# A nanobody against thiamine-phosphate synthase

## The starting design and how it sits

The starting design is a nanobody that sits across several loops and neighbouring helices of thiamine-phosphate synthase, an enzyme of vitamin B1 biosynthesis. All structures and binding effects described here are computed, and none has been measured.

Target sequence: MKGYGNPESQVENPPDPHPLENFRLYIITDRHLLPEQQFLPAVESALRGGARAIQVREKDLSPADLLALARRLRELTRTYGARLLINDRADIAVMAEADGVHLTEASAPAGEVRKRFPGLLIGVSTHSQEKAREAEEQGADFITFGPVFDTPSKREYGPPLGLERLREVARCVRLPVLGLGGIKKTQAASVREQGAFGVALISGIWNSLDIQQETFEYLRILSEVTHS

Starting nanobody: QVQLVESGGGMVQPGGSLRLSCAASGFTISSYDMSWVRRAPGKGPEWVSYIYSFTDLTLYADSVKGRFTISRDNAKNTLYLQMNSLKPEDTALYYCARIDQGGSGSAYWGQGTQVTVSS

In silico complex, binder last:
């Protein structure tokens, strides 16, 4: 049995990576889940674990304090080549040199944000198929969809939307869909199986005893490709 | 407690002007992005205008651009919407909204003030 060279092995231009490949795991901050002195070290632990997409979502900060925090996080995320997004406040995203903004139903419409701030990535929070289609039509780069599973912070608002609804949304739009809400490591593969591009996490990372290892484990699970 | 009270609505002829006010209490208006939204009879809510808290940058729906101006007076803790060249299709209940930074899309709304544009 002899081996031989493969003439086709000399592919001239490999395909470009997906523009949002860093968003398989999208980590959203909540500094109140951490001791104050441990917040930036915790974010760095997630980055050391391989996280490359971070949203700053700190609802109680003044605009000036949010900008100051965003700039510190920009410095940190730049060291790891990670993307940084700011919740709602597109003007602060530009001033902090963030990569993007994450919009909600109460935010300015994605289409208008796209026009005014053409250099920003735009993520949109959605809770229905109709809003997911609207976000795509307005030029969002990706959406979150949730809550997918039960989570203590959302129980008073009714049942979670579930994997079936996630699948329906993933089928009806072409942009990346990230599942959000109550997604544990044991469920992350199931979220990908519905056609979601990845997951968004808040407490699932910050409440971990070993943030670096937990981040690595989520990424490992989410990066596995299932041929079905 | 957070409160928003809209006023300044009324009846006006086409081509006329109105200035809506939104008096805020329980928070500092300059710390939050603010928005105007309207609901025409038989229709769902329509976003009208937005002002960013930090830069005072403004955005407008295409249907009102050039005719409406959003502004605020931080000393009075009040948001305004100056509406010029009013058209019958501007007839609606107008609400101001304080935009929360949360990911759920939360906002605090006022009770609204009615604007009616008719000959």
């Amino acid at each position: 049995m002899k081996g031989y060279g493969n003439p086709e092995s000399q592919v001239e231009n490999p395909p470009d990576p997906h523009p949002l490949e860093n968003f398989r795991l999208y980590i959203i901050t909540d500094r109140h889940l951490l001791p104050e002195q441990q917040f930036l070290p915790a974010v760095e632990s997630a980055l050391r674990g391989g996280a490359r997409a971070i949203q700053v979502r700190e609802k109680d900060l003044s605009p000036a304090d949010l900008l100051a925090l965003a700039r510190r996080l920009r410095e940190l995320t730049r060291t790891y080549g990670a993307r940084l997004l700011i919740n709602d406040r597109a003007d602060i995203a530009v001033m902090a040199e963030a990569d993007g903004v994450h919009l909600t139903e109460a935010s300015a419409p994605a289409g208008e944000v796209r026009k005014r701030f053409p250099g920003l990535l735009i993520g949109v929070s959605t809770h229905s198929q109709e809003k997911a289609r609207e976000a795509e039509e307005q030029g969002a780069d990706f959406i979150t969809f949730g809550p997918v599973f039960d989570t203590p912070s959302k129980r008073e608002y009714g049942p979670p939307l579930g994997l079936e609804r996630l699948r329906e949304v993933a089928r009806c739009v072409r942009l990346p869909v990230l599942g959000l809400g109550g997604i544990k490591k044991t469920q992350a593969a199931s979220v990908r199986e519905q056609g979601a591009f990845g997951v968004a996490l808040i407490s699932g990372i910050w409440n971990s005893l070993d943030i670096q290892q937990e981040t690595f484990e989520y990424l490992r699970i989410l990066s596995e490709v299932t041929h079905s | 407690q957070v409160q928003l009270v809209e006023s300044g609505g009324g009846m006006v002829q086409p081509g006329g002007s109105l200035r809506l006010s939104c008096a805020a209490s329980g928070f500092t208006i300059s710390s939050y992005d603010m928005s105007w939204v309207r609901r025409a009879p038989g229709k769902g809510p329509e976003w009208v205008s937005y002002i960013y808290s930090f830069t005072d940058l403004t955005l407008y729906a295409d249907s009102v651009k050039g005719r409406f101006t959003i502004s605020r007076d931080n000393a009075k803790n009040t948001l305004y919407l100056q509406m010029n060249s009013l058209k019958p299709e501007d007839t609606a209940l107008y609400y101001c909204a304080r935009i929360d930074q949360g990911g759920s899309g939360s906002a605090y709304w006022g009770q609204g003030t009615q604007v009616t544009v008719s000959s």

Residues are numbered sequentially along each chain, without an antibody numbering scheme.

In the binder's CDR2, Y50 lies against target S107 and A108, Y52 against target A90, D91 and F117, and F54 against a nonpolar patch that includes target P63, L67 and M95. The target's R89 meets all three CDRs, through binder S31, S53 and Q101. From the framework, W47 rests on target P109 and E112, and D62 forms a salt bridge with target K115.

Each step edits the current lead, the best design so far, and is judged against it.

## CDR2 and the flank of CDR3

The first step combines S53→L in CDR2 with S104→W in CDR3, and the modelled interaction gets much weaker. In the current lead, S53 hydrogen-bonds to target R89, while S104 only grazes target H127 and K154. The variant cannot be placed reliably on the target. Leucine has no hydroxyl to offer the arginine, and tryptophan needs far more room than serine, so either edit could be responsible. Neither is kept.

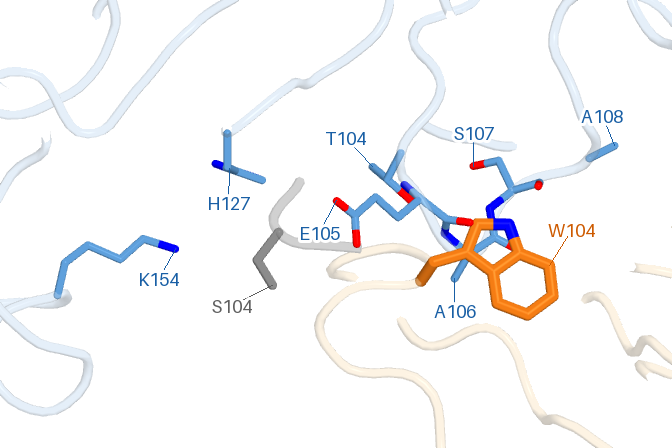
S104→W is overlaid on the earlier pose near target T104 to A108, H127 and K154, with the old side chain gray, the new one orange and target residues blue. Throughout, dashed lines are the polar contacts of just the one model drawn; the description keeps to bonds found in a majority of the models.

Next, Y50→N in CDR2 and G105→V in CDR3 are together predicted to destabilize the complex severely. Y50 normally covers target S107 and A108, and G105 lightly brushes T104 to A106 of the same target loop. No dependable binding arrangement emerges after the edits. Asparagine may be too small to replace the ring, or valine may crowd the loop; this step cannot separate the two.

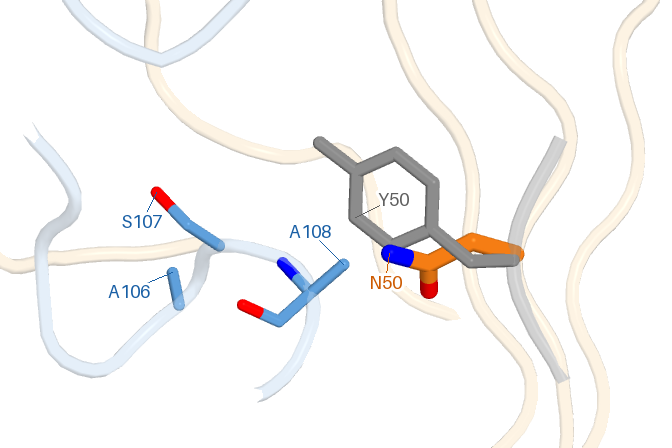
Y50→N is shown on the earlier pose beside target A106, S107 and A108.

On its own, Y52→K in CDR2 is predicted to be very harmful. The tyrosine lies against target A90, D91 and F117, whereas the lysine variant has no well-defined position. Lysine might seem a natural partner for that aspartate, but the site probably depends on a broad, flat ring, which a flexible charged chain cannot supply.

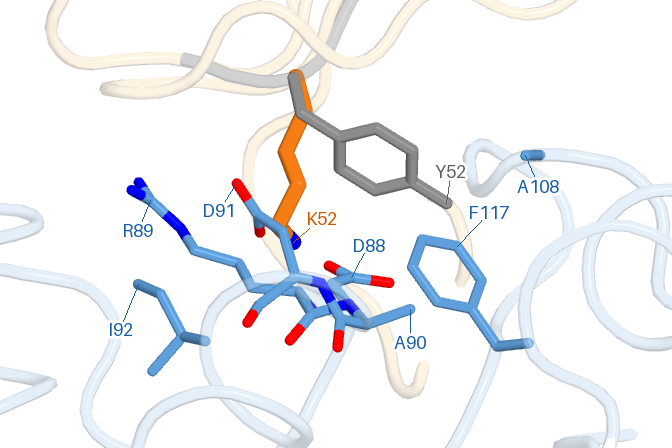
Y52→K appears on the earlier pose among target residues including R89, A90, D91 and F117.

## CDR1 and the region around target R89 and D91

With S31→L in CDR1, the modelled interaction gets weaker. S31 hydrogen-bonds to target R89 through its backbone, a bond that leucine could in principle keep, yet the variant's placement is uncertain. A branched hydrocarbon may be a poor match for a position where a polar group can interact with water.

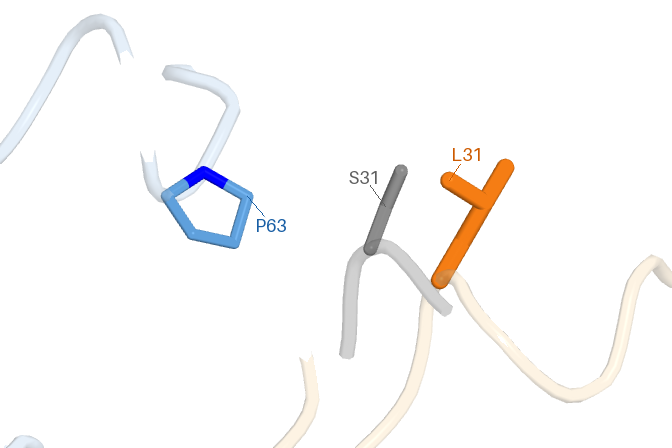
S31→L is shown next to target P63.

The CDR2 edit T55→R is predicted to destabilize the complex greatly. Threonine fits against target D91 and hydrogen-bonds to it through both backbone and side chain. With arginine, no trustworthy fit is found. Although its charge complements aspartate, arginine is probably too long to reproduce this close geometry. The starting design remains the current lead.

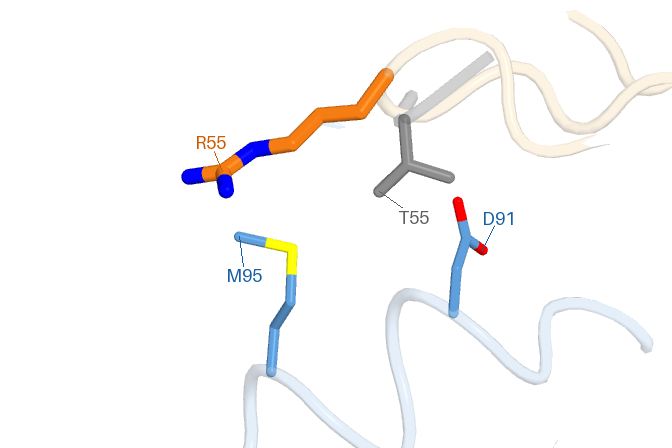
T55→R is overlaid on the earlier pose with target D91 and M95.

Back in CDR1, I29→F is predicted to be helpful. Neither side chain makes lasting contact with the target, but elsewhere binder D33 gains a salt bridge to target R89. Position 29 commonly points into the nanobody and supports CDR1, so phenylalanine may act indirectly by adjusting the loop's shape. This variant becomes the current lead.

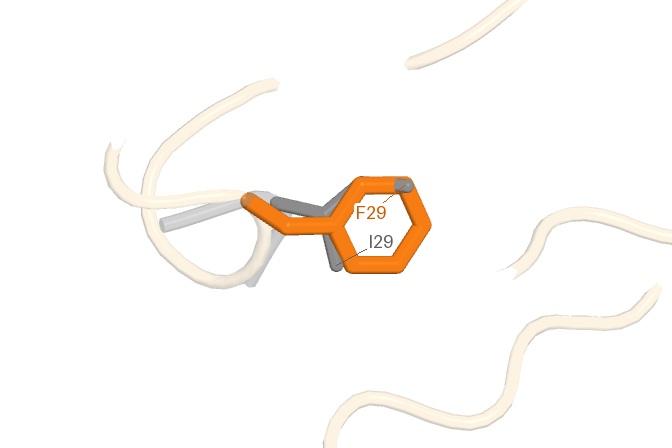
I29→F is shown with no target residue close enough to be drawn.

The following step, S31→D, is predicted to stabilize the complex. Aspartate keeps the backbone hydrogen bond to target R89 and adds contact with target P63. Since leucine at this position weakens the modelled interaction, added size alone seems an unlikely explanation. A short polar side chain, with its negative charge in the neighbourhood of the arginine, plausibly suits the site. D31 joins F29 in the current lead.

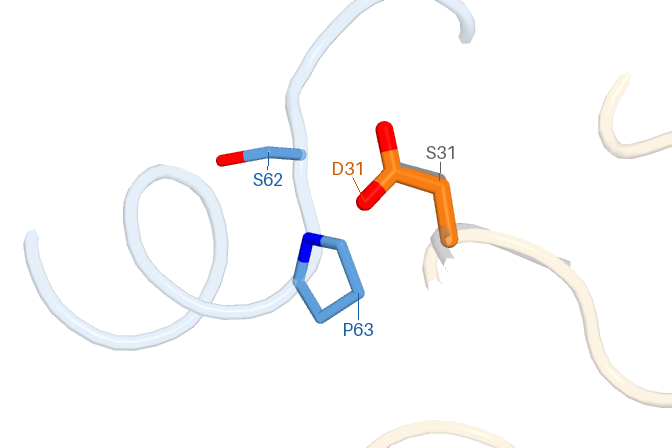
S31→D is shown beside target S62 and P63.

## The edges at target R116, F117 and Y157

After L57→Y in CDR2, the modelled interaction gets far weaker. Leucine rests against target R116 and F117, while the tyrosine variant does not settle into a credible arrangement. An aromatic ring can pair well with either arginine or phenylalanine, but here it may be too long and rigid for the space. The edit is dropped.

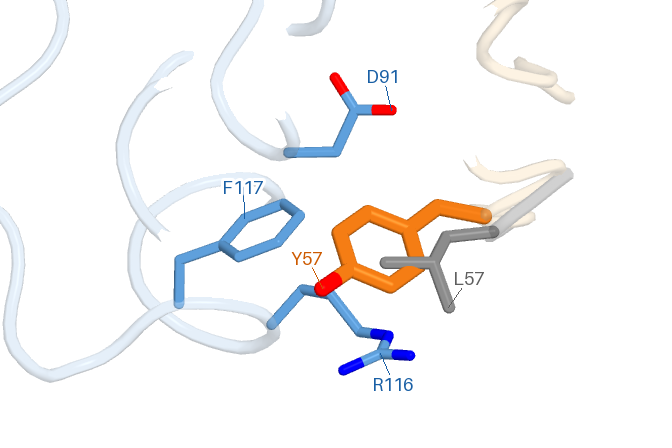
L57→Y appears on the earlier pose near target D91, R116 and F117.

After L57→I in CDR2 together with S104→G in CDR3, the modelled interaction gets stronger. Isoleucine preserves the contacts with target R116 and F117. By this stage, binder S104 lies against target Y157 and hydrogen-bonds to it through the backbone; glycine keeps the bond and gives up the packing.

These contacts do not by themselves explain the gain. Isoleucine may fit more snugly, or glycine may let CDR3 turn more easily, and neither edit is tested alone. Both enter the current lead.

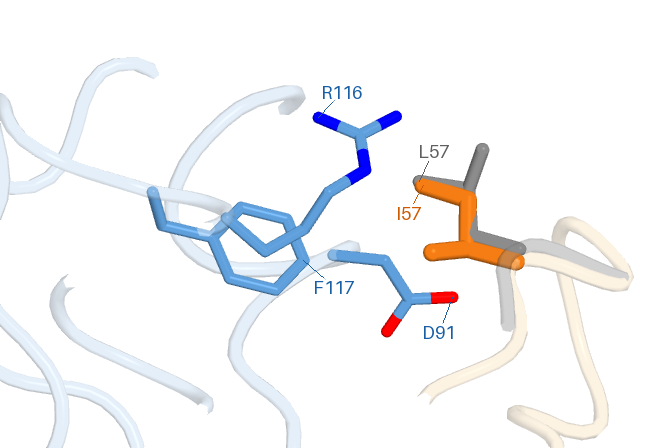
L57→I is shown with target D91, R116 and F117.

## The loops facing target R89 and R57

The paired CDR2 edits Y52→L and S53→F are predicted to be highly harmful. In the current lead, Y52 touches target R89, A90, D91 and F117, and S53 hydrogen-bonds to that same arginine. The variant is modelled in a different location, with L52 against target G50 and R52. Its F53 lies on target Y80 and makes a backbone hydrogen bond to target R52. Losing the ring at 52 and the hydroxyl at 53 probably undermines the original fit, though their shares are unknown.

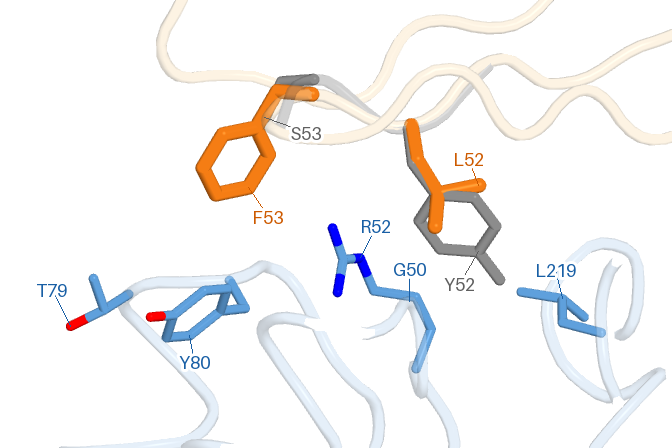
Y52→L and S53→F are shown near target G50, R52 and Y80, with the earlier binder superimposed on the variant.

In CDR3, Q101→F is predicted to destabilize the complex sharply. The current lead's glutamine lies along target R89 and hydrogen-bonds to it. With phenylalanine, the nanobody sits differently and the ring meets target R74 instead. The likely lesson is that this position needs the hydrogen-bonding ability of the amide as well as its packing surface. Glutamine stays.

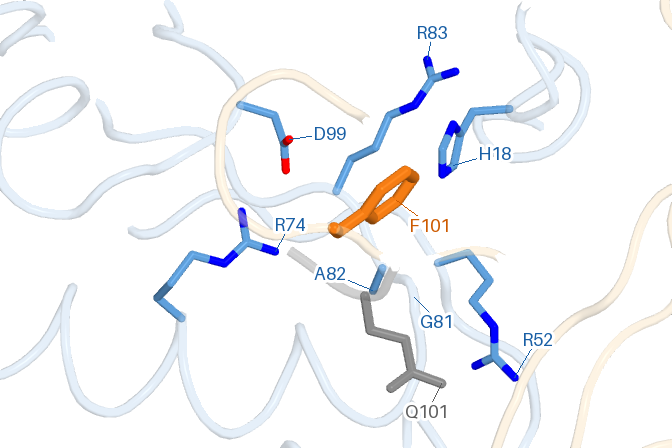
Q101→F is shown near target R52, R74 and R83, with the earlier binder superimposed on the variant.

The single CDR2 edit S53→K makes the modelled interaction much weaker. The hydrogen bond to target R89 disappears and the nanobody moves, leaving lysine against target Y80 and bonded to the backbone of target T79. Repulsion from the arginine could contribute. However, the variants with leucine or phenylalanine here also fare badly, albeit alongside other edits, so a need for a small hydrogen-bonding side chain is the more general reading.

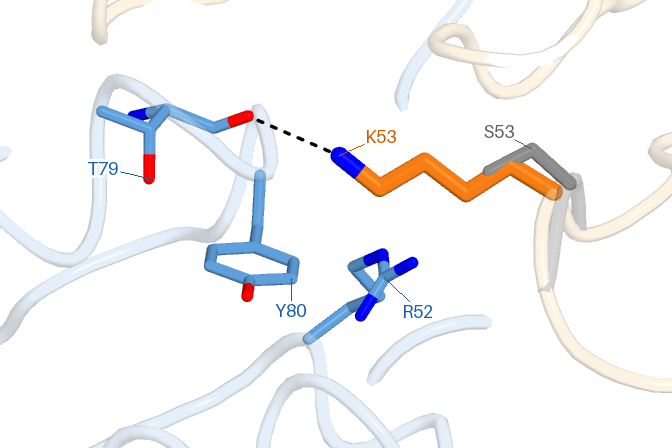
S53→K is shown by target R52, T79 and Y80, with the earlier binder superimposed on the variant.

Changing CDR3 by G102→L is predicted to be harmful. The glycine backbone hydrogen-bonds to target R57, whereas leucine loses that bond and only skims target K59. Glycine allows backbone angles that other residues resist, and the bond may depend on that freedom. The current lead is unchanged.

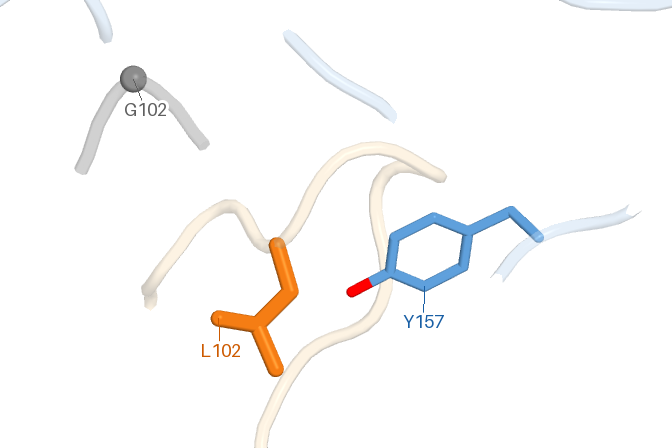
G102→L is shown near target Y157, with the earlier binder superimposed on the variant.

Combining D33→T in CDR1 with Y52→H in CDR2 is predicted to destabilize the complex severely. D33 forms a salt bridge with target R89, despite lying near the like-charged target D88, and Y52 covers target R89 to D91 and F117. The variant has no reliable placement. Threonine removes the possible repulsion but also the salt bridge, and histidine offers a smaller, more polar ring. Either loss could matter, and neither edit is kept.

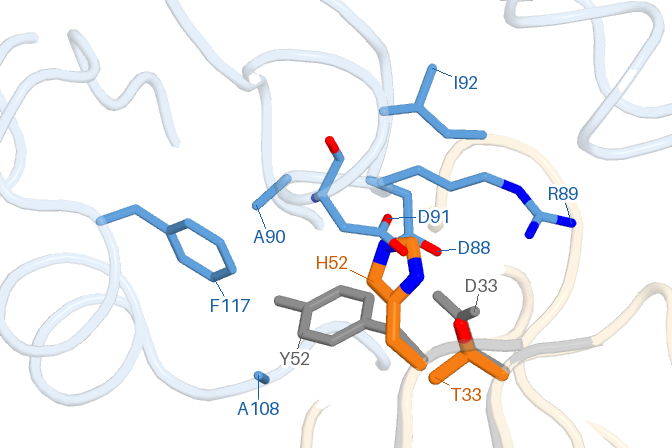
D33→T and Y52→H appear on the earlier pose with target residues including D88, R89, D91 and F117.

## The interface as a whole

The best design overall carries I29→F, S31→D, L57→I and S104→G, and its modelled interaction is much stronger than that of the starting design.

Final nanobody: QVQLVESGGGMVQPGGSLRLSCAASGFTFSDYDMSWVRRAPGKGPEWVSYIYSFTDITLYADSVKGRFTISRDNAKNTLYLQMNSLKPEDTALYYCARIDQGGGGSAYWGQGTQVTVSS

Its interface is predicted with confidence. Binder D31 touches target S62 and P63, and framework K65 forms a salt bridge with target E112. A run of CDR3 glycines makes backbone hydrogen bonds: G102 to target R57, G103 and G104 to target Y157, and G105 to target A106.

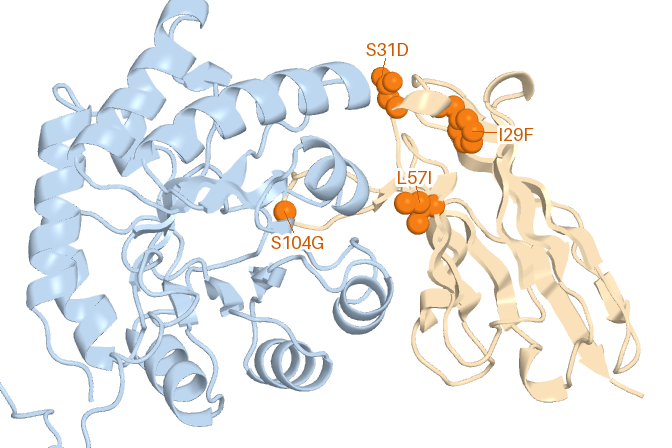
The whole final complex is shown with the target pale blue, the binder pale orange and the side chains that differ from the start as orange spheres.

## What this target wants from a binder

The predictions favor a binder that surrounds target R89 with polar partners: aspartate at 31 and 33, a small serine at 53 and glutamine at 101. Phenylalanine at 29 appears to support this arrangement indirectly.

In CDR2, they favor tyrosine at 52, a short hydroxyl-bearing threonine at 55 for target D91, and an aliphatic side chain at 57 for target R116 and F117. Binder W47, Y50 and F54 supply further aromatic packing, although no step isolates their contributions. In CDR3, the favored design uses glycines to bring its backbone close to the target, with the clearest evidence at 102.

The predictions argue against long, positively charged side chains at binder positions 52, 53 and 55, against tyrosine at 57, and against bulky hydrophobic replacements at 31, 101 and 102.